Nanobody variants against a Pseudomonas DUF5666 domain-containing protein

The target, a DUF5666 domain-containing protein from Pseudomonas: MKFFLLIPALFSFAVSAAETPTPPGPNPMQFTGRFFTLAANDPLGQIKPPAKIGYTALVLDEQITVRTDIGNLVTTDRVQFTLDEGDSLPNGAKVKLECGFVMGAETQHHFEPLFCGQSKLTVLR

The starting nanobody, numbered sequentially along its chain: QLQLVESGGGLVQAGGSMRLSCAASRNIADMIMGWHRQAPGKQRELVAKIFDSSTATADSVKGRFTISRDNTKNTVYLQMNSLKVEDTAVYYCAAFDIFSGPFYWGQGTQVTVSS

The complexes described here are computer models, and every binding outcome is a prediction drawn from them, not a measurement.

What does F51T+F103T do, given that the binder's Phe51 in CDR2 rests on target Thr107, and its Phe103 in CDR3 on target Phe101 and Gln118? The pair is predicted to be tolerated without benefit, so the starting nanobody remains the baseline. Thr51 hydrogen-bonds to the target's Glu106 backbone and Thr103 to Gln118, perhaps offsetting the lost aromatic packing.

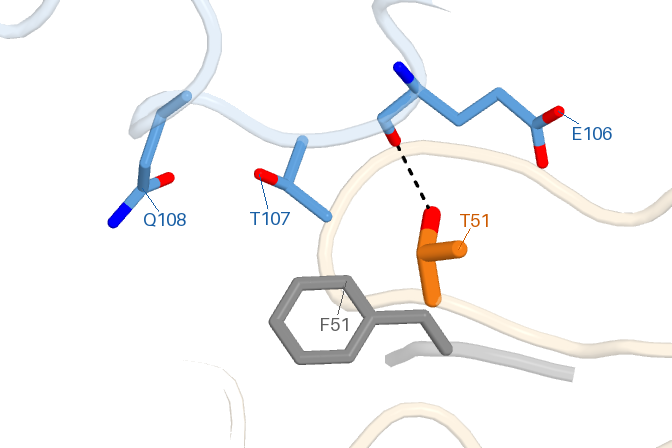
F51T beside target Glu106, Thr107 and Gln108, with the old side chain gray, the new one orange and target residues blue. These views use one predicted model apiece and draw its polar contacts as dashes; the text follows the consensus of the predictions, so the two can differ.

How does F103D fare, putting an acid where the ring meets target Phe101 and Gln118? It is expected to reduce affinity sharply and is dropped. The complex cannot be modelled reliably, but a charge beside hydrophobic Phe101 probably pays heavily for shedding water.

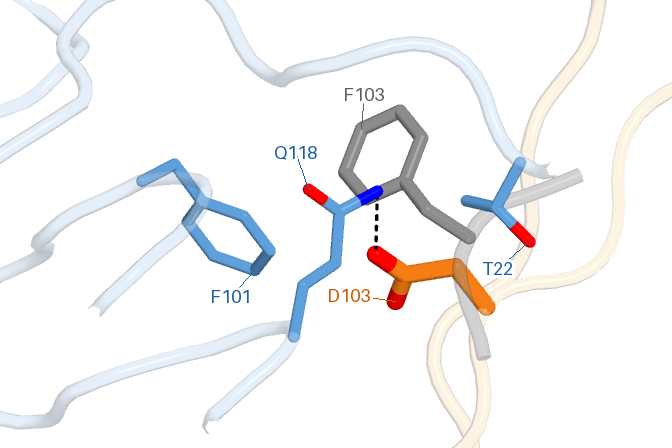
F103D with target Thr22, Phe101 and Gln118.

What follows from F51L+F96I, which replaces the ring on target Thr107 and a CDR3 ring lying against target Phe101, Phe115 and Gly117? This design is predicted to be damaging, and the baseline stands. Its binding geometry is uncertain. Smaller aliphatic side chains may cover these surfaces less well, though neither edit can be blamed alone.

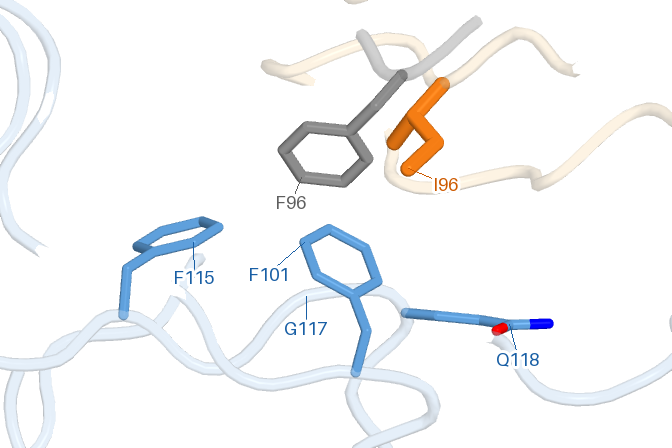
F96I with target Phe101, Phe115, Gly117 and Gln118.

The binder's Phe99 in CDR3 leans on target His109; what happens with F99D? Predicted affinity is essentially unchanged, and Phe99 stays. Aspartate hydrogen-bonds to His109, while binder Ile98 gains contact with target Thr107 and loses its backbone bond to target Thr82. Histidine, both aromatic and polar, seems to accept either partner.

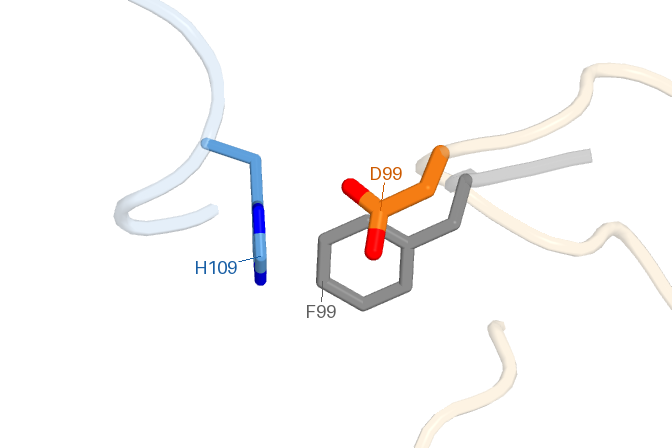
F99D with target His109.

What about F51Y+T57R, adding a hydroxyl to the ring on target Thr107 and replacing a CDR2 threonine that grazes target Ile70? The combination is predicted to be neutral and is not kept. Tyr51 still meets Thr107 and now touches and hydrogen-bonds to target Gln108, while Arg57 finds no lasting partner. The added contacts bring no evident net gain.

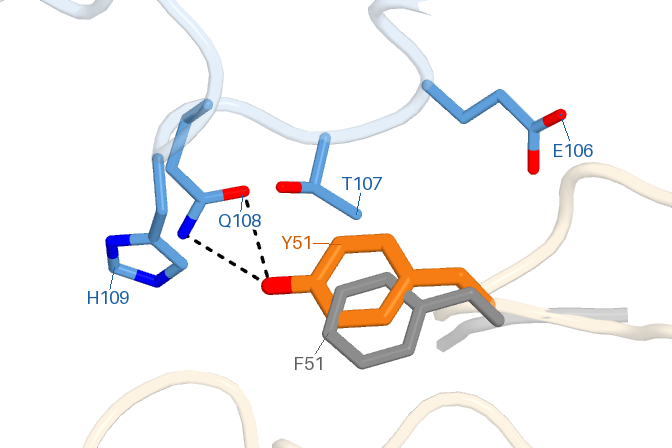
F51Y with target Glu106, Thr107, Gln108 and His109.

How does F51L+A58G compare, when Phe51 sits on target Thr107 and Ala58, also in CDR2, only brushes target Ile70? It is expected to reduce affinity, so both edits are left behind. No dependable pose emerges. Losing the ring or loosening the backbone with glycine could be responsible.

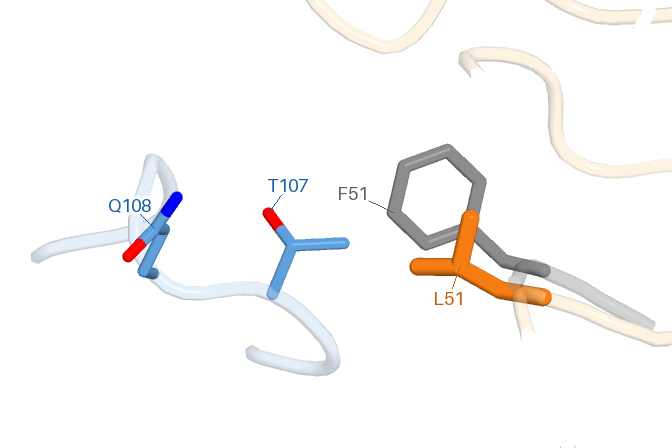
F51L with target Thr107 and Gln108.

What comes of F51Y+S54R, which alters the ring on target Thr107 and a CDR2 serine with no stable target contact? This design is expected to enhance affinity and becomes the baseline. Tyr51 keeps its packing and hydrogen-bonds to target Gln108 and His109, while Arg54 bonds to the backbone of target Glu106. Together they plausibly fasten CDR2 to this polar loop.

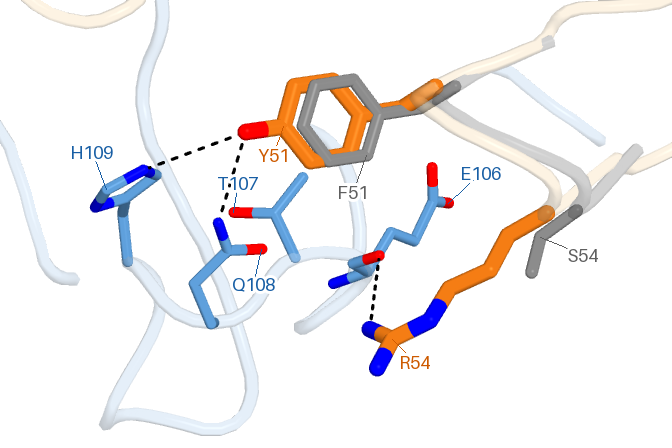
F51Y+S54R with target Glu106, Thr107, Gln108 and His109.

In CDR3, Ile98 touches target His109 and His110 and bonds through its backbone to target Thr82, while Gly101 shares a backbone hydrogen bond with target Gln118. What does I98S+G101L do? It is predicted to be damaging and is set aside. Ser98 retains only His109, and Leu101 merely skims Thr82 and Gln118. The loss of both backbone bonds is a likely cause, though the edits cannot be separated.

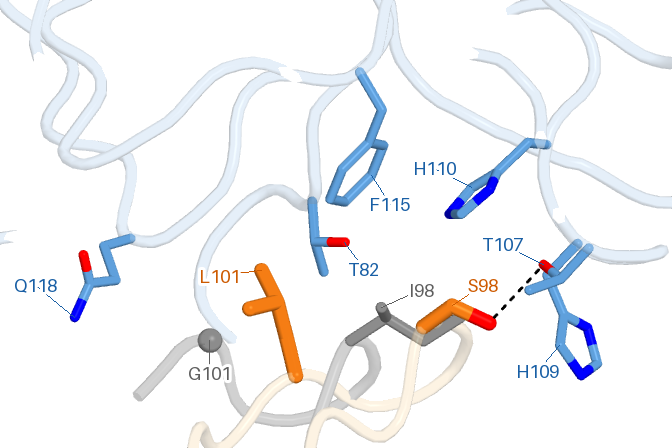
I98S+G101L with target Thr82, Thr107, His109, His110, Phe115 and Gln118.

Does T57I+I98W change anything, with Thr57 at the edge of target Ile70 and Ile98 against the two target histidines? The edits are predicted to be tolerated, no more, and the baseline holds. Ile57 remains peripheral, and Trp98 rests on His109. Binder Phe99 leaves that histidine but takes over the backbone bond to target Thr82, suggesting an even exchange within the loop.

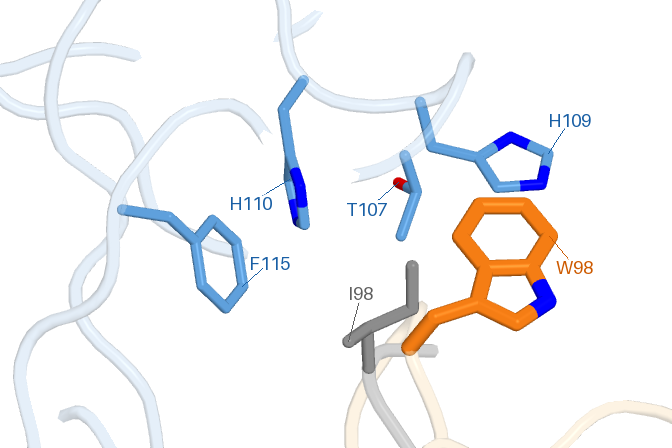
I98W with target Thr107, His109, His110 and Phe115.

What is the effect of Y51S, where tyrosine covers target Thr107 and hydrogen-bonds to Gln108 and His109? The edit is expected to reduce affinity, so Tyr51 stays. Serine makes only glancing contact with target Glu106 and Thr107. It has a hydroxyl, but appears too short to reach tyrosine's partners and too small to replace the packing.

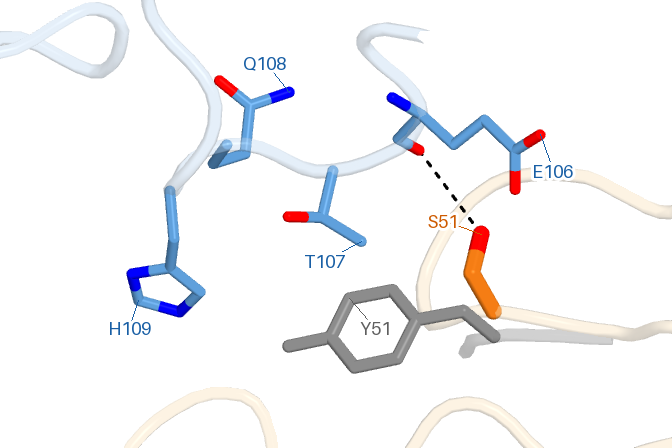
Y51S with target Glu106, Thr107, Gln108 and His109.

The binder's Phe103 still lies against target Phe101 and Gln118; how does F103M fare? Methionine is predicted to be advantageous and joins the baseline. It touches the same two residues, while binder Lys49 gains contact with target Ile70 and binder Ile98 loses target His110. A flexible hydrophobic chain may fit more comfortably, although the contacts alone do not explain the gain.

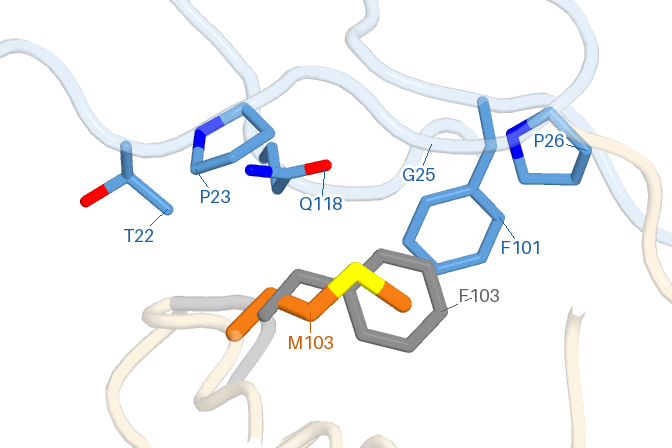
F103M with target Thr22, Pro23, Gly25, Pro26, Phe101 and Gln118.

What happens when R54S removes the arginine bonded to the backbone of target Glu106? Little change in affinity is expected, and the baseline keeps Arg54. Serine has no consistent partner, binder Ile32 loses contact with target Thr107, and Tyr51 loses its bond to target Gln108. Arginine thus seems dispensable here, which cautions against crediting it alone for the earlier paired gain.

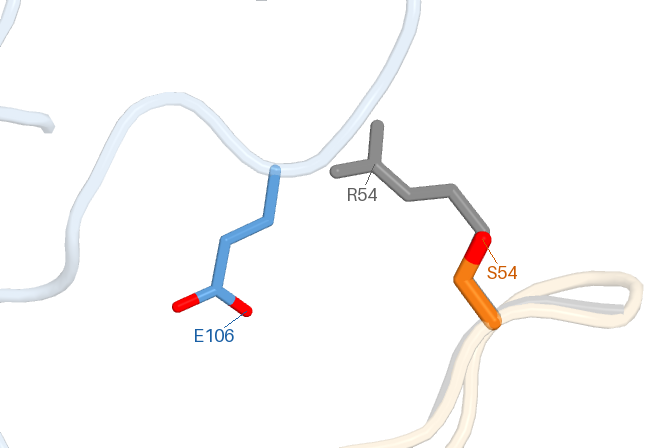
R54S with target Glu106.

In CDR2, Lys49 forms salt bridges with target Asp69 and Glu106 and touches Ile70, while Tyr51 engages target Thr107 and Gln108. What results from K49Y+Y51A? The design is predicted to be severely damaging and is discarded. No trustworthy pose is available, but tyrosine cannot supply the positive charge between the two acids, and alanine lacks the ring and hydroxyl. Both losses may contribute.

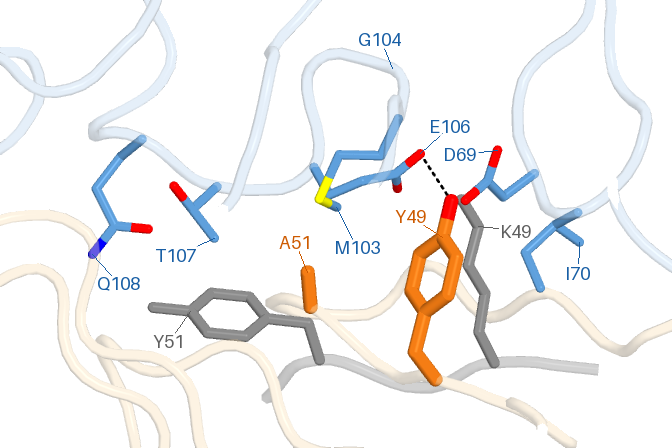
K49Y+Y51A with target Asp69, Ile70, Met103, Gly104, Glu106, Thr107 and Gln108.

What of I98G, removing the side chain from a residue that now touches target His109 and bonds through its backbone to Thr82? It is expected to enhance affinity and is carried forward. The Gly98 backbone bonds to target His110, and that of Phe99 takes up Thr82. Binder Phe96 trades target Gly117 for target Met103, while the binder's own Met103 loses contact with target Gln118. Glycine's conformational freedom probably lets CDR3 settle into a better backbone arrangement.

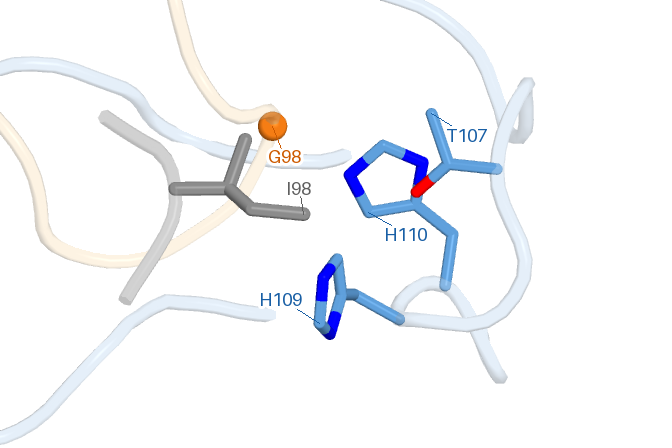
I98G with target Thr107, His109 and His110.

With Gly98 bonded to target His110, how does G98F compare? The ring is predicted to be damaging, and glycine remains. Phe98 lies against target His109, His110 and Phe115, but the backbone bonds to His110 and Thr82 disappear, and binder Phe96 loses target Met103. The added packing apparently cannot repay the loss of the arrangement that glycine permits.

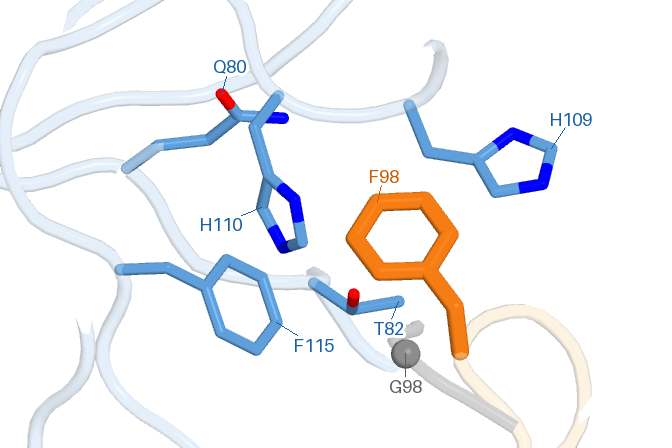
G98F with target Gln80, Thr82, His109, His110 and Phe115.

What does D97I do at a CDR3 position that scarcely reaches target His109? It is predicted to be neutral, leaving the baseline as it is. Isoleucine is just as marginal a contact, which may explain the indifference. Binder Met103 gains a backbone bond to target Gln118 with no apparent benefit.

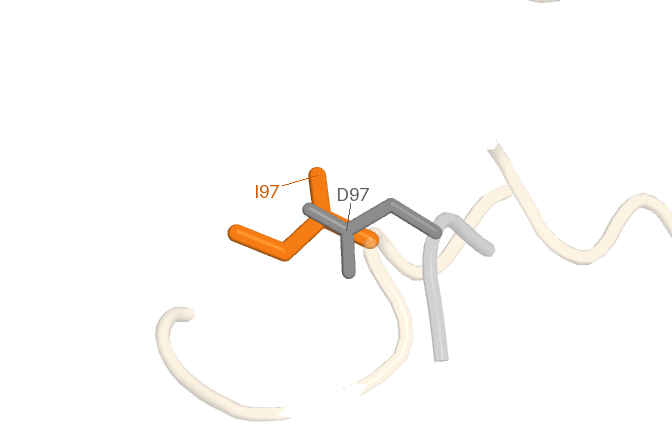
D97I, with no target residue near enough to be drawn.

The best design overall carries F51Y+S54R+I98G+F103M, has a confidently modelled interface, and is expected to have much higher affinity than the starting nanobody: QLQLVESGGGLVQAGGSMRLSCAASRNIADMIMGWHRQAPGKQRELVAKIYDSRTATADSVKGRFTISRDNTKNTVYLQMNSLKVEDTAVYYCAAFDGFSGPMYWGQGTQVTVSS

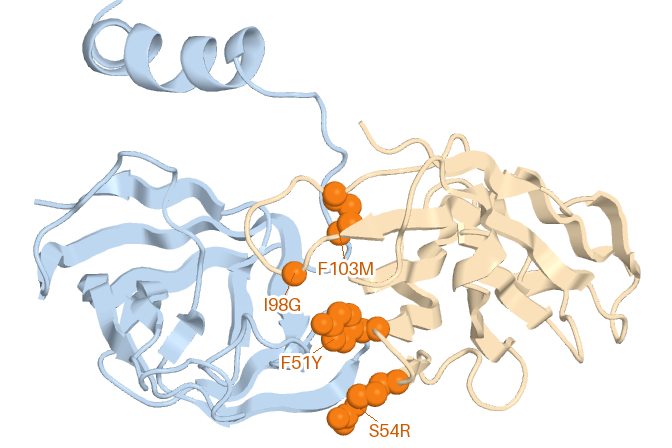
The final complex, with the target pale blue, the binder pale orange and the side chains that differ from the start as orange spheres.

Against this target, the predictions favor a CDR2 with positively charged Lys49 between target Asp69 and Glu106, and Tyr51 offering a ring to target Thr107 and a hydroxyl to Gln108. Arg54 appears optional. In CDR3 they favor aromatic Phe96 on the target's strand residues Phe101, Met103 and Phe115, methionine at binder position 103 against that same Phe101, and glycine at 98, where backbone hydrogen bonds seem to matter more than bulk. Binder positions 57, 97 and 99 tolerate the substitutions tried.

Around these, binder Arg44 and Trp105 meet target Pro23, His36 and Leu46 meet target Pro26, Ala56 meets target Ile70, and Ile32 meets target Met103 and Thr107, though no edit tests these contacts. The predictions argue against aspartate at binder position 103, serine at 51 and phenylalanine in place of Gly98. With less certainty, because the edits come in pairs, they also discourage leucine or alanine at 51 and replacing the binder's Lys49, Phe96 or Gly101.